# Tuning a minibinder against a WYL domain-containing protein

The target is a WYL domain-containing protein from Bacteroidales, possibly a single domain of it: MSKLGCIQRYMLIIRLVRSRPYISLEELVREVECAMAYYDDEGTAGVSRRTVLRDVGDIRSGLGVSIEYSRSEGGYYIPEDEDRISDLERVLEQFDLITSLRAREELSSIVFAEKRKAAGTEHLSPLIYAVKKHLEVEFTYVKYDGSEPRQRRVMPYALKEGQGRWYLLAIEIGLGEKVTSEGEIKSWGLDRIRNLRITDNRFVPRPDVDVEADFKDSFGVYSNRNVPVEEVVLSMSPREGRYCKAYPLHASQEVLIDNDKEVRIRLRLRITFAFRRELLSRSDDITVISPAHLREELKTIYRDALHRMNF

The starting design is a 67-residue minibinder: SLEERRRELLEEIEDDEFFIEFFEKYLENNPDLPPGAREFFEALIRMIKRDLAKAKRELREVEREMQ

Modelled complex:
């Protein structure tokens, strides 16, 4: 039996006794044997009564978890202790993390996950707390454009995930400097936050700020209320049309034409950088019918790209 | 056989050393664990260290008998 299997057996026993007070030895052995067969894909032998009894002893004397036996109830239990129960739950949560890491290694040749990792996820827990409690937050923000990092103070409203990246949706508070986006929700990349501090200063969320409504007309995680909502009409092949019908580009998507030659859709959204990048990623099939300014902008981008490829 | 037992002990030693290092790094990287959770992982590390010491003693005995 591997060391991981031994640790897994200890944690399983703790969980079973905690979740099923007064579980009998016979039932405990049966449940442990059943569950351990799942962890051991070689179909290893059953777990003996002697092994479980030894494990209970090791857990009690070695790990300090008070597993007791009740002669009147005929089974094992963990005595109630409010502080002890909280600590035990924390241990079980960390065990789940450890087993997840080991399982991922065993599956690496079968399961091919995207290897990109979100940076800045260490900020999630404190920022969730700040959003829930309506607490002002301070941090140094490091833009990727090379500009000098600046201290920021914000009122956090929400967190949003997009394409494997996390963003804080928050209104900036001026620290004696002019704020160019006063009163607007901005998206702050968690990967660019340094020296995060949750303050004790509560703010009252503005009732006129509706984060969900602000993003209704936006594409992706980017929101800019200064960009008007426009109607966009796209033409595509029937094949690309089937993909777009299954996975709409935006919640506003409506099908205008659907035949054996063409699928044409209408969207209503703010035409931002993020949306233009989406259209560029589909340049091999999708044509912008309207608005004309978007079509002409894409044509310029295509022309410039073609010229760059002329060696 | 002695050679098979030697291989089993070497595998156990490797596993024990891996998990000791893993849990020690985990504790180092998580300074705000509740005291009860920290004590639990410290006890687990001590238990694995005892297993490691036992396996190393047994390995020395097996290797001595193989000479």
């Amino acid at each position: 039996m591997s060391k991981l299997g031994c640790i897994q057996r200890y944690m399983l026993i703790i969980r079973l006794v905690r979740s099923r007070p007064y579980i009998s030895l016979e039932e405990l052995v049966r449940e442990v044997e059943c569950a351990m067969a799942y962890y051991d894909d070689e179909g290893t032998a059953g777990v003996s009564r002697r092994t479980v009894l030894r494990d209970v002893g090791d857990i009690r004397s070695g790990l300090g978890v008070s597993i007791e036996y009740s002669r009147s109830e005929g089974g094992y239990y963990i005595p109630e202790d409010e502080d002890r129960i909280s600590d035990l739950e924390r241990v079980l949560e960390q065990f789940d993390l450890i087993t997840s890491l080991r399982a991922r290694e065993e599956l690496s040749s079968i399961v091919f996950a995207e290897k990109r990792k979100a940076a800045g996820t260490e900020h999630l827990s404190p920022l969730i707390y700040a959003v829930k409690k309506h607490l002002e937050v301070e941090f140094t923000y490091v833009k990727y454009d090379g500009s000098e990092p600046r201290q920021r103070r914000v009122m956090p409203y929400a967190l949003k995930e997009g394409q494997g990246r996390w963003y804080l949706l928050a209104i900036e508070i001026g620290l004696g400097e002019k704020v160019t986006s006063e009163g607007e929700i901005k998206s702050w990349g968690l990967d660019r936050i340094r020296n995060l501090r949750i303050t004790d200063n509560r703010f009252v969320p503005r009732p006129d700020v509706d984060v969900e409504a602000d993003f209704k007309d936006s594409f992706g995680v980017y929101s800019n209320r200064n960009v008007p909502v426009e109607e966009v009409v796209l033409s595509m092949s029937p094949r690309e049309g089937r993909y777009c019908k299954a996975y709409p580009l935006h919640a506003s998507q409506e099908v205008l034409i659907d035949n054996d030659k063409e699928v044409r859709i209408r969207l209503r959204l703010r035409i931002t950088f993020a949306f233009r990048r989406e259209l560029l990623s589909r340049s091999d099939d999708i044509t912008v019918i309207s608005p004309a300014h978007l079509r002409e902008e894409l044509k310029t981008i295509y022309r410039d790209a073609l010229h760059r490829m002329n060696f | 056989s002695l050679e098979e037992r030697r291989r089993e002990l070497l595998e156990e030693i490797e596993d024990d050393e891996f998990f000791i290092e893993f849990f020690e790094k985990y504790l180092e990287n998580n300074p705000d664990l509740p005291p009860g959770a920290r004590e639990f992982f410290e006890a687990l590390i001590r238990m694995i260290k005892r297993d490691l010491a036992k396996a190393k003693r047994e390995l020395r005995e097996v290797e001595r008998e193989m000479q």

The site is mostly helical. Hydrophobic target residues such as I7, M11, L63 and V91 lie alongside charged ones, including K3, D58, D87 and R90, and the binder meets them with two helices and the connecting loop. All the structures here are computed, so every binding outcome is a prediction rather than a measurement.

## Helix 1 and the target's N-terminal end

Is F19W expected to raise or lower affinity? It is expected to raise it. In binder helix 1, F19 rests against the target's K3, L4 and I7. Tryptophan keeps K3 and L4 but trades I7 for R102 as the binder shifts. Binder D15 also gains a hydrogen bond to the backbone of target K3, and binder F18 reaches target R102, so the benefit may extend beyond the larger ring itself. W19 carries forward.

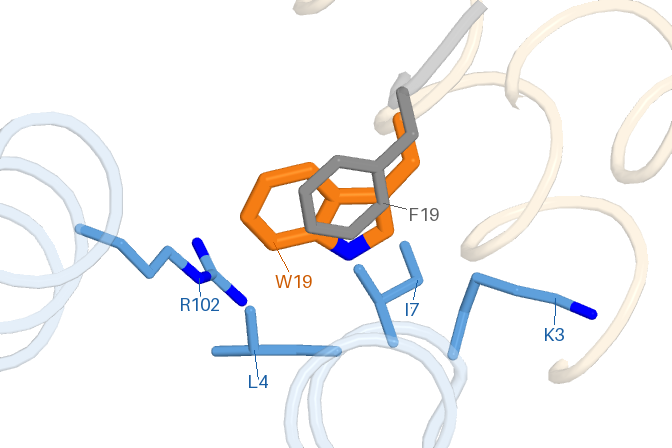
F19W beside target K3, L4, I7 and R102, with the old side chain gray, the new one orange and the target's residues blue. Dashes in these pictures mark polar contacts in a single prediction; the discussion ignores those that don't recur across predictions.

## The loop and helix 2

Does P34S improve, impair or maintain binding? It likely impairs it. The loop proline lies against target R90, whereas serine hydrogen-bonds to target D87. The binder moves, and its W19 loses target R102. The new bond apparently fails to repay the lost packing, and the best design so far keeps proline.

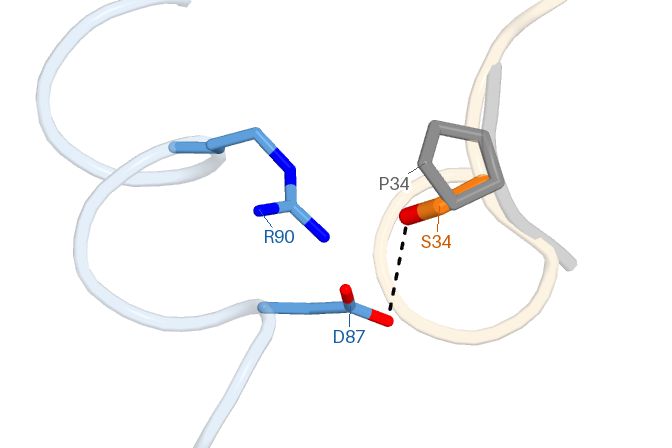
P34S near target D87 and R90, with the old binder overlaid on the new pose.

Would passing over M47I mean missing a better binder? Not in this trial, as predicted binding declines. The flexible methionine in helix 2 spans the target's Y10, D58, G62 and L63, while the shorter, branched isoleucine reaches only the last two. The binder resettles, gaining some contacts but losing others, including a hydrogen bond from its G36 backbone to target D87. Reduced reach in this pose may be the cost, and the mutation is set aside.

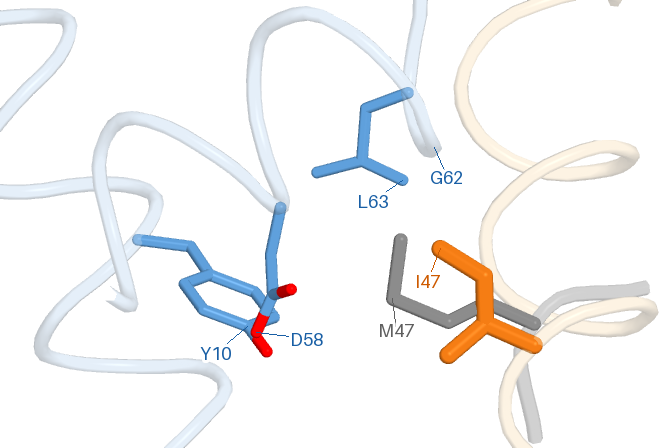
M47I with target Y10, D58, G62 and L63.

True or false: would A37E boost affinity? False; modelled affinity stays about level. Alanine in helix 2 touches target R90, and glutamate adds a salt bridge to it, along with contact to target V91. However, the pose changes, costing binder Y26 its packing against target Q94 and binder G36 its bond to target D87. Gains and losses may cancel, and the best design so far stands.

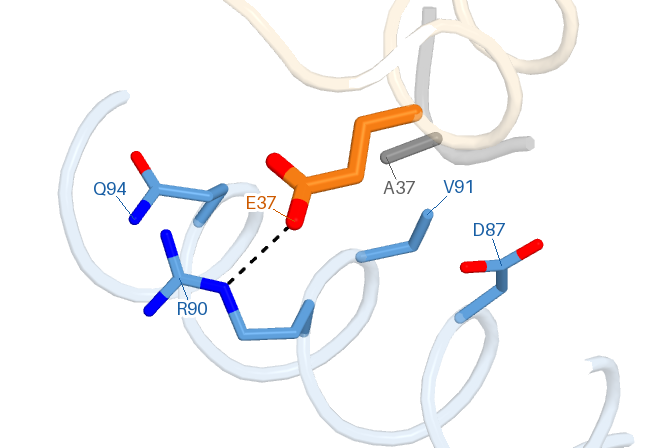
A37E among target D87, R90, V91 and Q94.

Are P34S, A37E, A43G and M47I together expected to enhance or reduce affinity? They are expected to enhance it, and all four carry forward. Binder S34 again swaps target R90 for a hydrogen bond to D87. Binder E37 forms its salt bridge with target R90 and a hydrogen bond to Q94, despite sitting near the like-charged D87.

Further along helix 2, G43 only grazes target G62 and L63, where alanine leaned on L63. In the shifted pose, I47 keeps all of methionine's partners, and binder R50 gains a salt bridge to target D58. Losing the methyl group at position 43 may let the helix settle differently, but A43G is never tried alone, so the credit belongs to the group. Mutations that don't help singly can still be part of a combination that does.

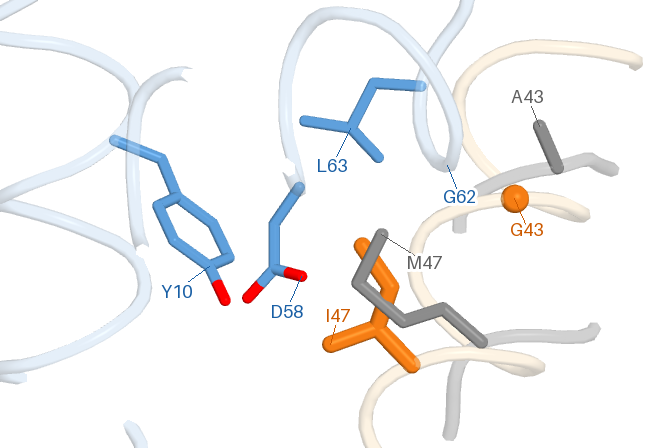
M47I and A43G beside target Y10, D58, G62 and L63.

What is L44A likely to do to binding? It likely impairs it severely. Leucine in helix 2 fits against the target's I7, Y10 and L63, while alanine hardly reaches L63. Shortening it probably leaves a hollow in the hydrophobic interface, which a new contact between binder F40 and target F95 does not offset. L44 stays.

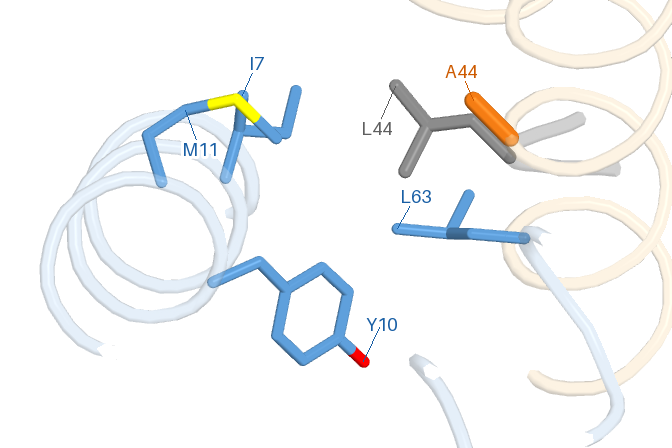
L44A with target I7, Y10, M11 and L63.

## Along helix 1 and across to helix 2

Would skipping the combination of W19F, E21D, E37A and F41Y mean missing a better binder? No, it is predicted to bind worse and is left behind. F19 regains target I7, position 21 has no lasting target contact either way, and Y41 touches target V91 just as phenylalanine does. A37 gives up the salt bridge to target R90 and the hydrogen bond to Q94. That loss and the smaller ring at position 19 are plausible causes, though this trial cannot separate the four mutations.

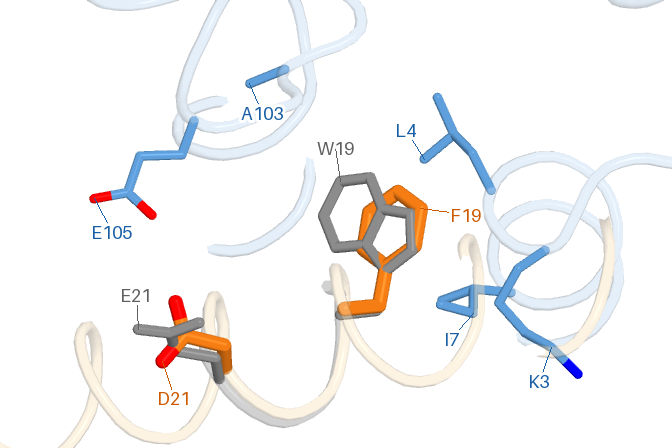
W19F and E21D with target K3, L4, I7, A103 and E105.

Is it true that K25R would increase affinity? No, computed affinity hardly moves. The helix 1 lysine only brushes target S108, and arginine finds no stable partner. Exchanging positive side chains at the rim seems to matter little, so K25 remains.

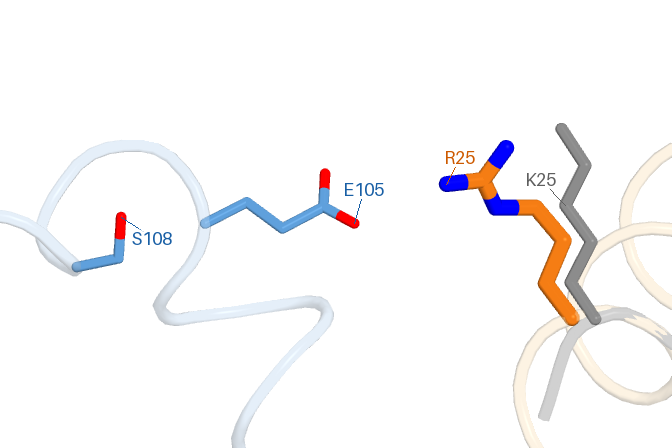
K25R near target E105 and S108.

Should we expect F18E to strengthen or weaken binding? Neither, by the prediction. In the best design so far, this helix 1 ring lies against target R104 and E105, while glutamate makes no persistent contact. That packing appears to contribute little, and F18 stays in place.

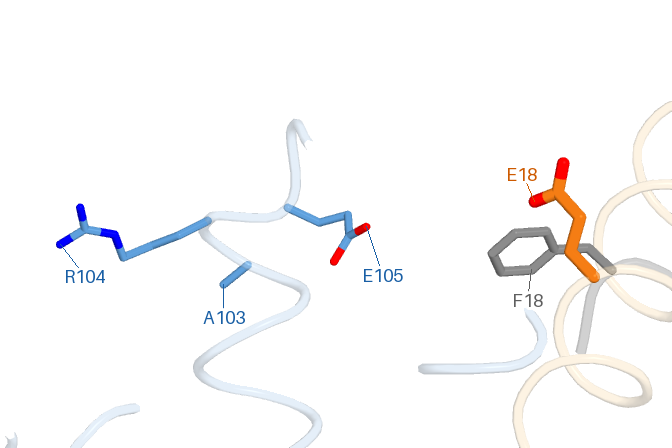
F18E beside target A103, R104 and E105.

Does Y26F help, hurt or preserve binding? It likely preserves it. The helix 1 tyrosine hydrogen-bonds to target Q94 and rests on I98, whereas phenylalanine rests on both without the bond. The hydroxyl therefore looks dispensable, but with no clear gain, Y26 is retained.

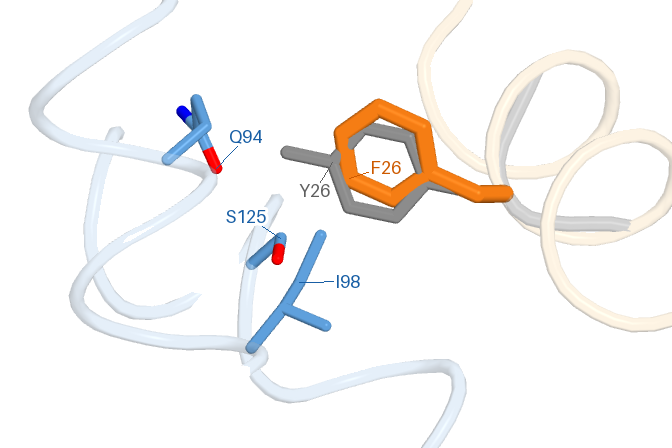
Y26F with target Q94, I98 and S125, the old binder superimposed on the new pose.

## Helix 2 and the patch around target V91

Would leaving out F41W mean missing a better binder? Yes, it is predicted to bind more tightly. Phenylalanine contacts only target V91. Tryptophan keeps that contact, extends to the target's M11 and F95, and hydrogen-bonds to Q94. Its broad ring and NH donor seem well matched to a hydrophobic patch with a polar neighbor, where the earlier tyrosine reached nothing new. W41 joins the best design so far.

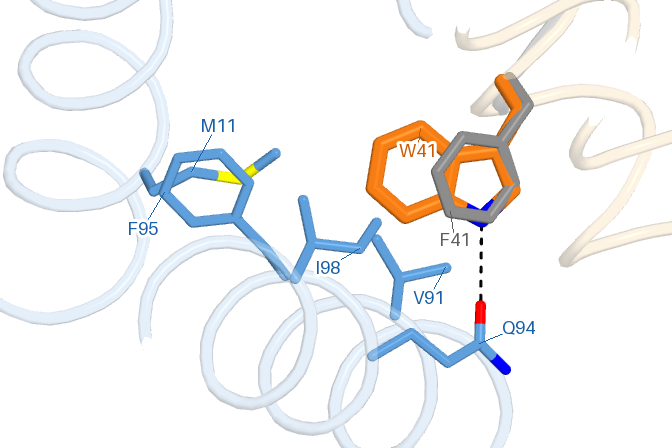
F41W among target M11, V91, Q94, F95 and I98.

## Around target K3 and R102

True or false: would I48E raise affinity? False; predicted affinity falls. Both side chains lie against target K3 from helix 2, and glutamate forms no salt bridge despite the opposite charge. Binder F18 also loses target R102. The contacts explain little, though placing a charge in a partly buried spot could be costly. I48 is kept.

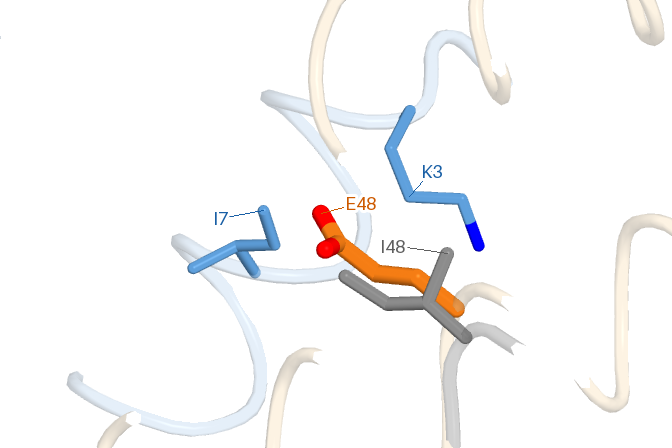
I48E beside target K3 and I7.

Is D15V expected to enhance or reduce affinity? It is expected to reduce it sharply. The helix 1 aspartate hydrogen-bonds to the backbone of target K3. Valine still touches K3, but its side chain cannot make that bond, which probably leaves a backbone group without a partner. D15 stays.

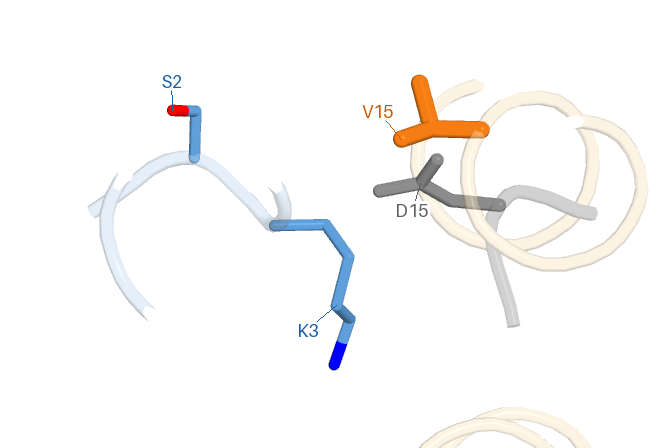
D15V next to target S2 and K3.

Would F18Y improve, impair or maintain binding? It likely maintains it. The helix 1 phenylalanine now rests against target R102, and tyrosine adds a hydrogen bond to the same residue. An exposed bond competes with water, which may be why it adds so little. As with F18E, the position seems tolerant, and F18 remains.

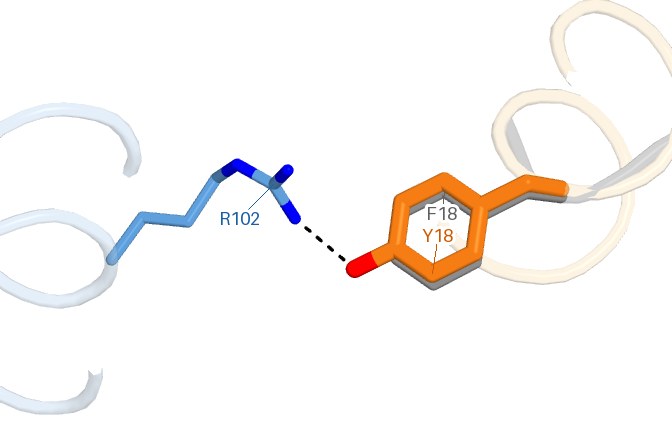
F18Y with target R102.

## What this target wants from a binder

The best design overall carries F19W, P34S, A37E, F41W, A43G and M47I: SLEERRRELLEEIEDDEFWIEFFEKYLENNPDLSPGEREFWEGLIRIIKRDLAKAKRELREVEREMQ

It is predicted to bind far better than the starting design, and its interface is modelled with confidence.

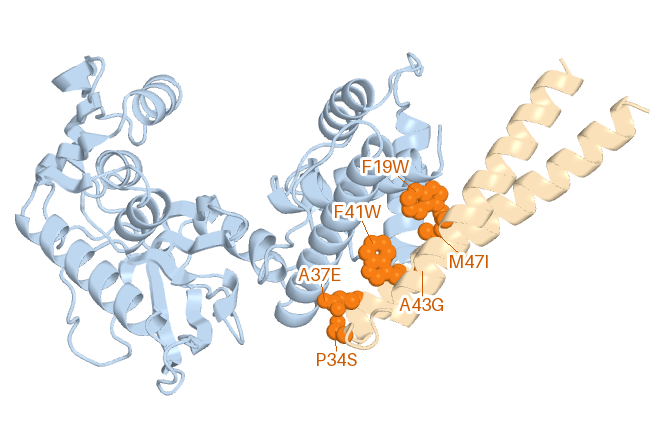
The whole final complex, with the target pale blue, the binder pale orange and side chains that differ from the start as orange spheres.

The predictions favor a well-filled hydrophobic center: leucine at binder position 44 against target I7, Y10 and L63, tryptophan at 41 across target M11, V91 and F95, and tryptophan at 19 beside target K3 and L4. Binder F22, F23 and F40 also pack against the target, though no trial tests them.

Among polar contacts, the predictions most clearly favor a hydrogen-bond acceptor at position 15, where aspartate meets the backbone of target K3. The untested binder residues D16 and D51 form salt bridges with that lysine, as binder R50 does with target D58. The binder's S34, E37, G43 and I47 are favored as a set, while positions 18, 25 and 26 tolerate the changes tried.

The predictions argue against shrinking L44 to alanine, replacing D15 with a nonpolar side chain, putting a negative charge at position 48, or introducing P34S or M47I alone.